Interviewer: The target is an integrating conjugative element protein of the PFL_4704 family, from Morganellaceae.

Its sequence is: MDRKAKTRYPAPLLVLLTRYAAQSLYAPLRTVEPVSGVQPLPLTLPKTLTALYPSEPLIARPLAGWQAAEYRVVAVKLTNQSAQKVVLDPRQLQGQFVSATFQHQWLDAKGTPEDTTTVYLVMKGKPDKAFPAEPPVRRTGGKAR

The starting minibinder, 64 residues long, is: QSEEIERLVRKLRELARRLPNSSDPDYVDSVIVLTDSRGRRWRAYLIPYRVDDDSYYMIMFVFE

Computed backbone of the complex, before any changes:
Amino acid sequence: MDRKAKTRYPAPLLVLLTRYAAQSLYAPLRTVEPVSGVQPLPLTLPKTLTALYPSEPLIARPLAGWQAAEYRVVAVKLTNQSAQKVVLDPRQLQGQFVSATFQHQWLDAKGTPEDTTTVYLVMKGKPDKAFPAEPPVRRTGGKAR
Amino acid sequence: QSEEIERLVRKLRELARRLPNSSDPDYVDSVIVLTDSRGRRWRAYLIPYRVDDDSYYMIMFVFE
């Protein structure tokens, strides 16, 4: 239990599952490295999340999920809604995650090509339990698409 | 704070640039740890991934 300082961490499956998710979304299909026992994970999360990264004005949208053994990974698209650059910090994430991996670590101003990234969130429980509960919907003119 | 994470990310990107080719291990322990005011910790790792013939590194933060 207390030997983590010199062991091989992260657990191999965390790396494999995260890489599988990134490759599945952004690499040619022929180059996706197989992961033993990986299966698609149907998502029941809301289409838009506001509680995941509340410290910055981001839109978060779940893209896809996968599972293998006791781990589940969910890919979430994060889009900057402000004119200010955002450097992403895992300490600002709400929820119960084993790991968080950002495709790239910062977002440019809304409307620029780099205003969007993907985060890969690994969890042991179901996404309903790992993701924070969403607050009541704030309706000001409809939801963003 | 945003200045701290920005400096850390630059350090991690510099570390990644110095790593050898794609024959590296499945991950590199950066030994960098982010700690919040409540003592919760994330340890940063560099993990390689391949897109076609190109190799890249992502920063994986593991909650301790």

What site does it cover?

Designer: A target strand around Val98 and Ala100, which pairs with the binder's third strand, plus neighboring helices and loops. The structures are computed, and every effect on binding is an estimate that no experiment has tested.

Interviewer: Each mutant is compared with the parent, the best design so far. What do the binder replacements R13Q, Y27F and R50D do?

Designer: Arg13 lies against target Trp106, Tyr27 meets target Tyr9 and Pro10, and Arg50's backbone hydrogen-bonds to target Gln23. Predicted binding is essentially unchanged, so the parent stays. Phe27 keeps the ring contacts, and Gln13's new hydrogen bond to Trp106 may offset the one Asp50 loses.

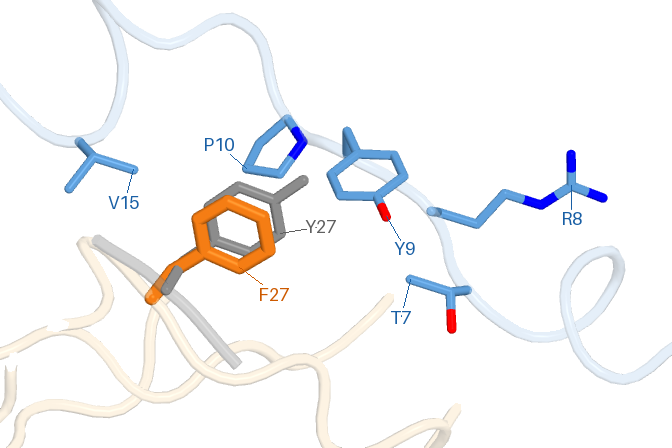
Y27F beside target Tyr9 and Pro10, with the old side chain gray, the new one orange and target residues blue. Throughout, dashed lines are the polar contacts of just the one model drawn; the discussion ignores those that don't recur across predictions.

Interviewer: And Y27F with V62W?

Designer: Tyr27 rests on target Tyr9 and Pro10, while Val62 grazes target Pro10, Val98 and Ser99. Predicted binding is reduced. Trp62 spreads over target Arg8, Tyr9, Pro10 and Ser99, and Phe27 loses steady contact, perhaps crowded out by the tryptophan.

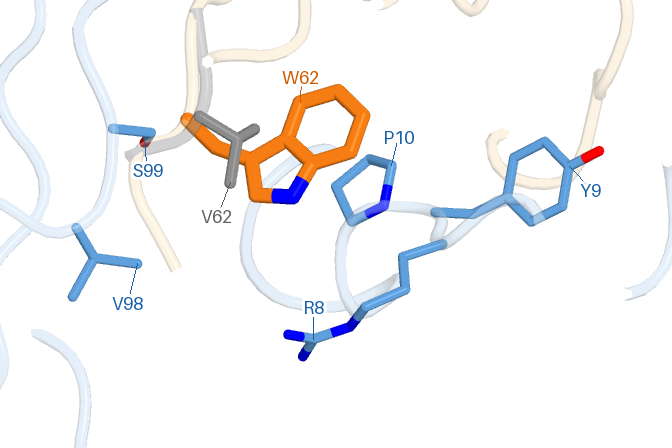
V62W near target Arg8, Tyr9, Pro10 and Ser99.

Interviewer: What about T35I and Y49I?

Designer: Thr35's backbone hydrogen-bonds to target Arg91, while Tyr49 leans on target Arg19 and hydrogen-bonds to target Gln103. Predicted binding is improved, making this the parent. The isoleucines keep the arginine contacts, and binder Tyr56 takes over bonding to Gln103. Isoleucine's preference for strands may help, though neither replacement can be credited alone.

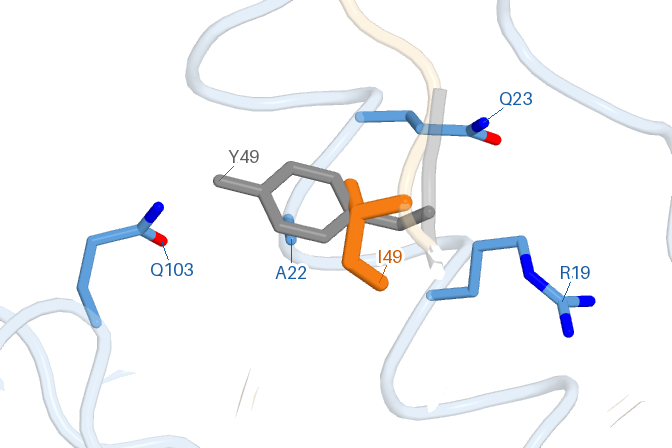
Y49I near target Arg19 and Gln103.

Interviewer: How do D36R and I49Q fare?

Designer: Asp36 touches target Arg91, and Ile49 touches target Arg19. This mutant is expected to be a much weaker binder. Arg36's backbone bonds to Arg91 and Gln49 to target Gln23, but binder Ile5, Tyr27 and Leu34 lose nonpolar contacts. A positive charge beside Arg91 may unsettle the fit.

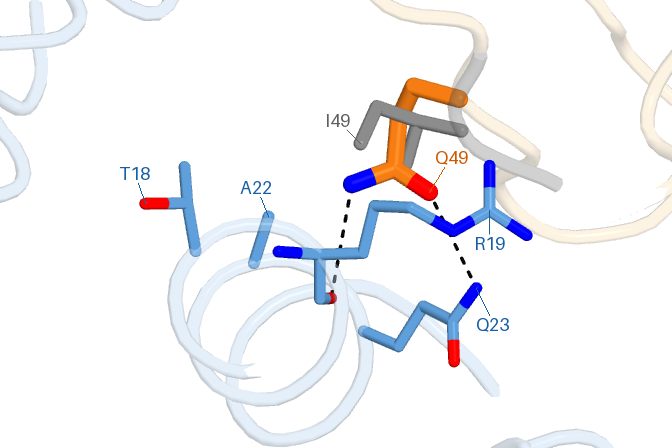
I49Q near target Arg19 and Gln23.

Interviewer: And I49V, V51L and M60L together?

Designer: Ile49 meets target Arg19, Val51 brushes target Ala27, and Met60 reaches target Leu14, Val15, Ser99 and Thr101. Here predicted binding is reduced. Val49 keeps Arg19, Leu51 meets target Ala22 and Gln23, and Leu60 touches target Pro10 and Ser99. Binder Tyr56 loses its hydrogen bond, which may contribute.

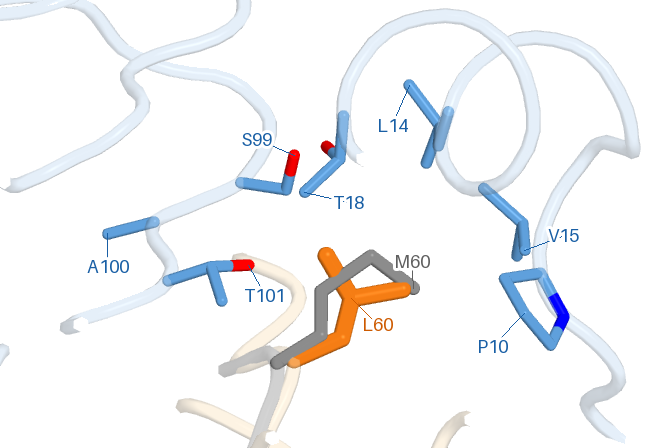
M60L among target Pro10, Leu14, Val15 and Ser99.

Interviewer: Suppose M60L comes with S2R and F63L?

Designer: Met60 has those same contacts, Ser2 has no steady partner, and Phe63 pairs backbones with target Val98. This is expected to be a stronger binder and becomes the parent. Arg2 forms a salt bridge with target Glu56, Leu60 touches target Val15, and Leu63 nestles against Val98 while keeping the pairing. The added charge pair and packing are both plausible reasons.

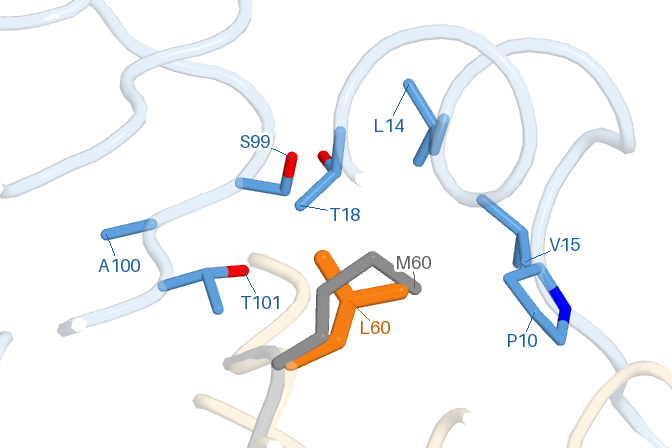
M60L near target Val15, Ser99 and Thr101.

Interviewer: What happens with R50H and F61Y?

Designer: Arg50's backbone bonds to target Gln23. Phe61 sits against target Pro90 and Gln105, pairing backbones with target Ala100. Predicted binding is about the same, and the parent stays. Those contacts survive, perhaps explaining the tie, while Tyr61 adds contact with target Phe102 and a hydrogen bond to Gln105.

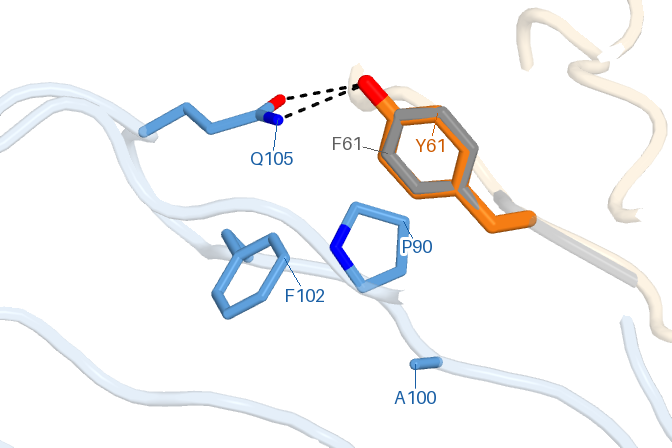
F61Y among target Pro90, Phe102 and Gln105.

Interviewer: And Q1Y, E4D and E6D, at the binder's N-terminus?

Designer: Gln1 touches target Arg91, Glu4 forms a salt bridge with it, and Glu6 lies against target Val87 and Trp106. Predicted binding is reduced. All three new residues make only glancing contact. Aspartate keeps the charge but probably lacks the reach.

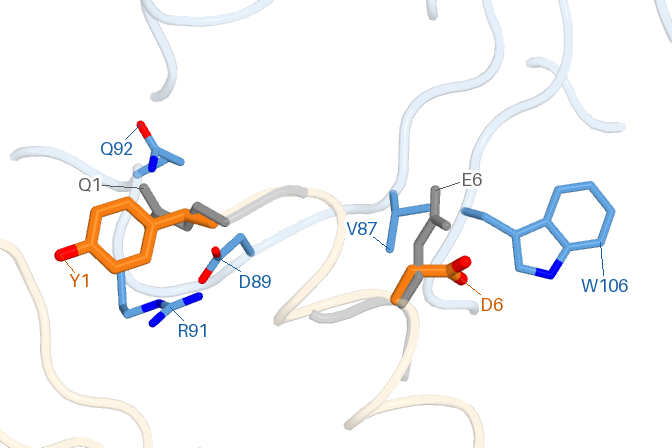
E6D and Q1Y near target Val87, Arg91 and Trp106.

Interviewer: What of P25M, S30E and I49V?

Designer: Loop residues Pro25 and Ser30 have no steady partners, and Ile49 meets target Arg19. A weaker binder is expected. The loop positions remain unengaged, while Val49 touches target Arg19 and Gln23. The contacts don't explain the decline.

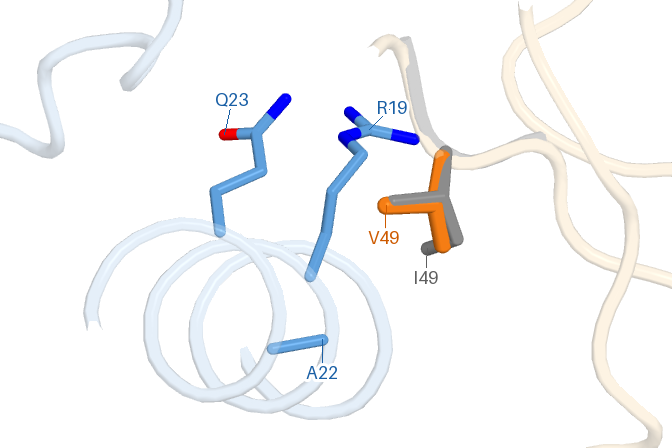
I49V beside target Arg19, Ala22 and Gln23.

Interviewer: And S30E with V31L?

Designer: Neither Ser30 nor Val31 consistently touches the target. Predicted binding is greatly reduced. Glu30 stays free and Leu31 skims target Thr7, while binder Tyr27 and Leu34 lose target Pro10 and Pro90, respectively. A reshaped loop may disturb its neighbors.

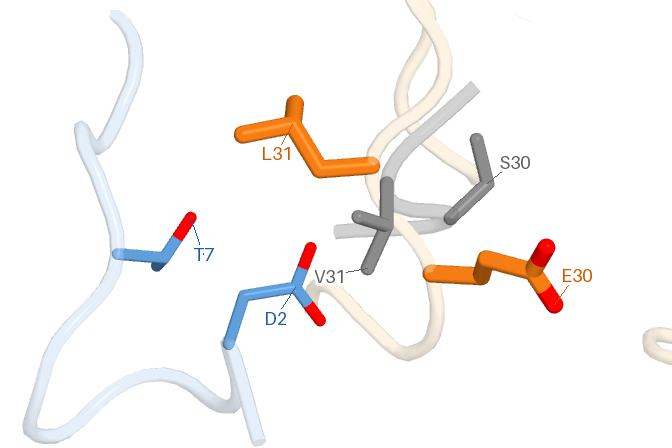
V31L and S30E with target Asp2 and Thr7.

Interviewer: How about Y45M and E64L?

Designer: Tyr45 lies against target Tyr9 and Pro10, and terminal Glu64 has no steady partner. Predicted binding is reduced. Neither new residue holds the target, suggesting that flexible methionine substitutes poorly for a flat ring here.

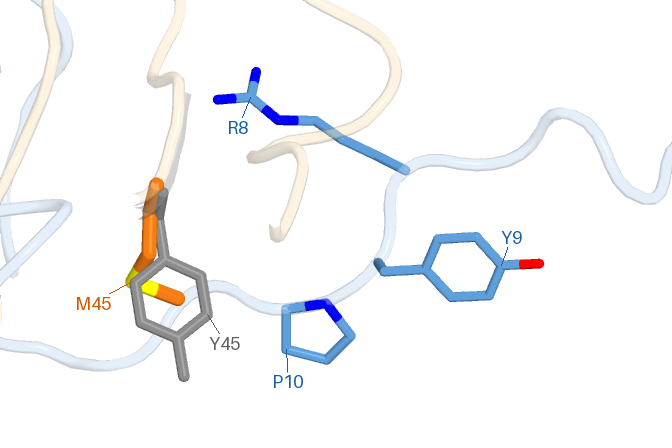
Y45M near target Arg8, Tyr9 and Pro10.

Interviewer: What do I5K and V51L do?

Designer: Ile5, in the helix, covers target Val87 and Asp89, and Val51 touches target Ala27. The mutant is expected to be a far weaker binder. Lys5 only brushes target Arg91 and Gln92, Leu51 moves to target Gln23, and binder Arg2 and Glu4 lose their salt bridges. Putting a charge at a nonpolar contact may dislodge the helix.

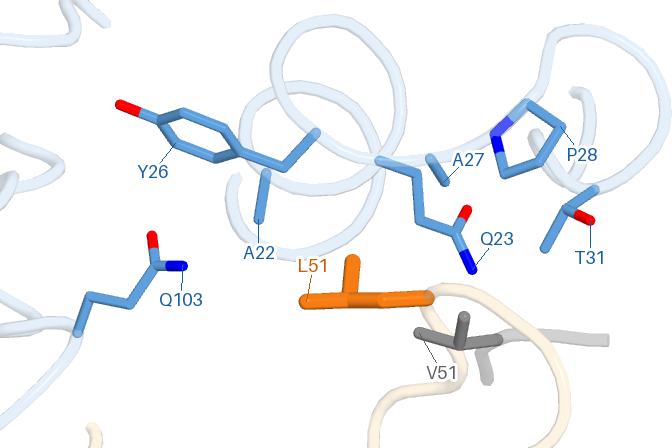
V51L near target Gln23 and Ala27.

Interviewer: And D52E, F61E and V62I?

Designer: Asp52 forms a salt bridge with target Arg30, Phe61 engages target Pro90, Ala100 and Gln105, and Val62 touches target Leu14. Predicted binding is sharply reduced. The binder shifts and Glu52 loses the bridge, while target Arg91 bridges to Glu61 instead of Glu4 and bonds to Ile62's backbone. Exchanging a ring for a charge may drive the rearrangement.

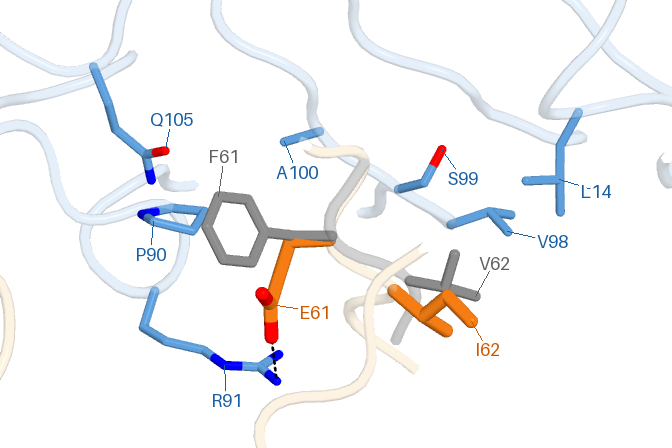
F61E and V62I near target Leu14, Pro90 and Arg91.

Interviewer: What about D29N with L60M, which restores the methionine?

Designer: Asp29 has no steady partner, and Leu60 touches target Val15. Predicted binding is reduced. Asn29 stays free and Met60 adds target Pro10, Leu14 and Thr101, but binder Asp26 loses its salt bridge to target Arg19. That loss may outweigh the extra packing.

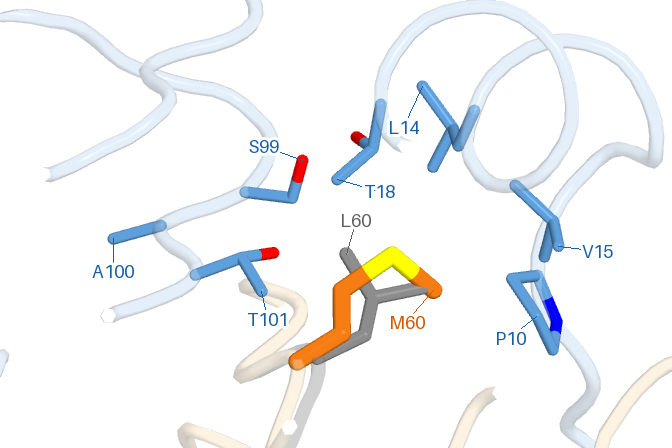
L60M among target Pro10, Leu14, Val15 and Thr101.

Interviewer: How do R43Y, V51N and I59P fare?

Designer: Arg43 has no steady partner, Val51 meets target Ala27, and Ile59 skims the target strand around Thr101. A much weaker binder is expected. The binder shifts, with Tyr43 unengaged and Asn51 and Pro59 making faint contact. Proline lacks a backbone amide hydrogen and may disrupt the sheet.

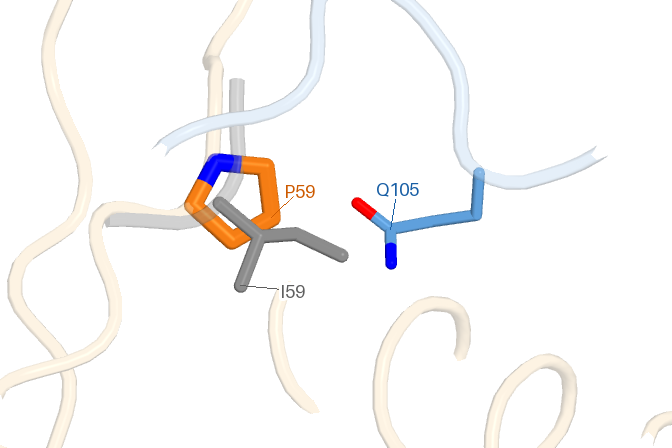
I59P near target Gln105.

Interviewer: And P48Q with L60I?

Designer: Pro48's backbone bonds to target Arg19, and Leu60 rests on target Val15. Predicted binding is reduced. Gln48 keeps the bond, Ile60 trades Val15 for target Leu14, Ser99 and Thr101, and binder Arg2 loses its salt bridge. Different branching may seat the strand less well.

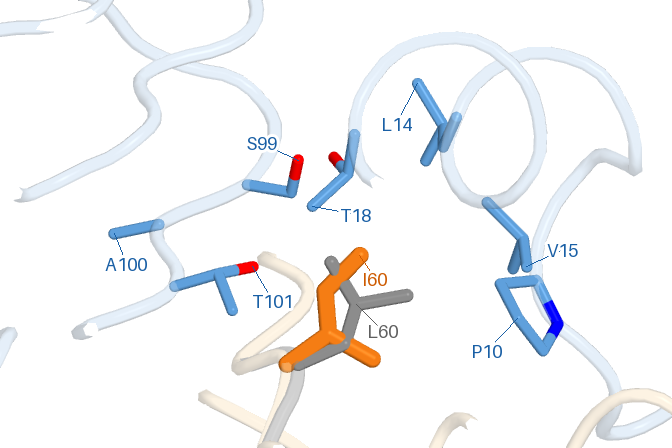
L60I among target Leu14, Val15, Ser99 and Thr101.

Interviewer: What happens with D52E and F61L?

Designer: Asp52 bridges to target Arg30, and Phe61 engages target Pro90, Ala100 and Gln105. Predicted binding is greatly reduced. The binder cannot be placed reliably, so its new contacts are unknown. Losing the ring may matter, but both mutants lacking it also carry D52E.

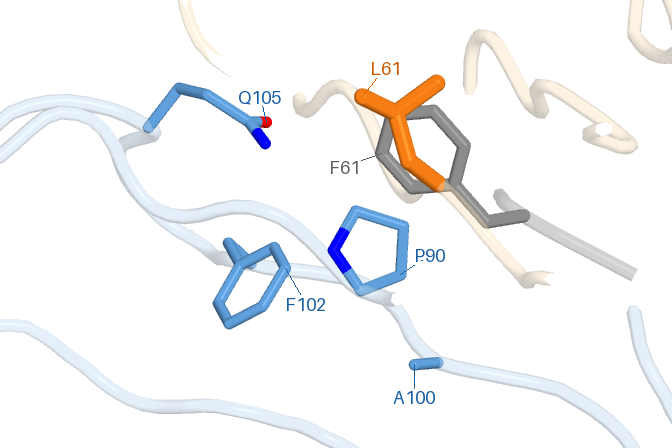
F61L laid onto the parent's pose, near target Pro90, Ala100 and Gln105.

Interviewer: Which design is best overall?

Designer: The one carrying S2R, T35I, Y49I, M60L and F63L. Its predicted binding is improved over the start, and its interface is modeled confidently.

Its sequence is: QREEIERLVRKLRELARRLPNSSDPDYVDSVIVLIDSRGRRWRAYLIPIRVDDDSYYMILFVLE

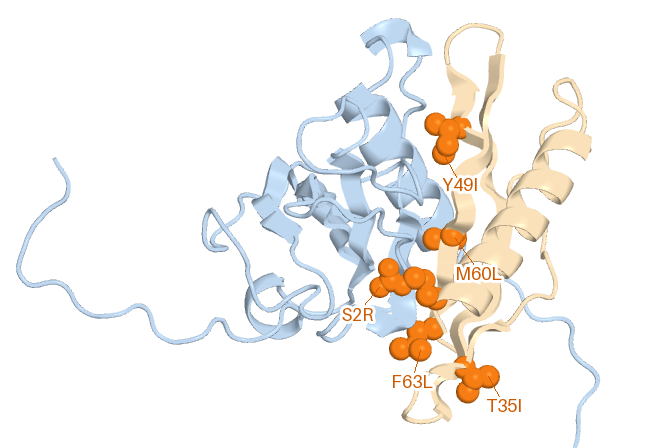
The final complex, with the target pale blue, the binder pale orange and side chains differing from the start as orange spheres.

Interviewer: So what does this target want from a binder?

Designer: The predictions favor a strand whose residues 61 and 63 pair backbones with target Ala100 and Val98. Around it they favor aromatic rings at binder position 61, against target Pro90, and at 27 and 45, against target Tyr9 and Pro10. Aliphatic side chains suit binder Ile5, Ile49, Val51 and Leu60, which meet target Val87, Arg19, Ala27 and Val15, respectively. Complementary charges complete the interface, with binder Arg2, Glu4, Asp26 and Asp52 facing target Glu56, Arg91, Arg19 and Arg30.

Because the replacements come in groups, each preference is an inference. Still, the predictions argue against shortening the helix's glutamates, putting charges at binder positions 5 or 61, reversing the charge at 36, adding proline to the pairing strand, or altering the loop at 29 to 31 just because it makes little contact.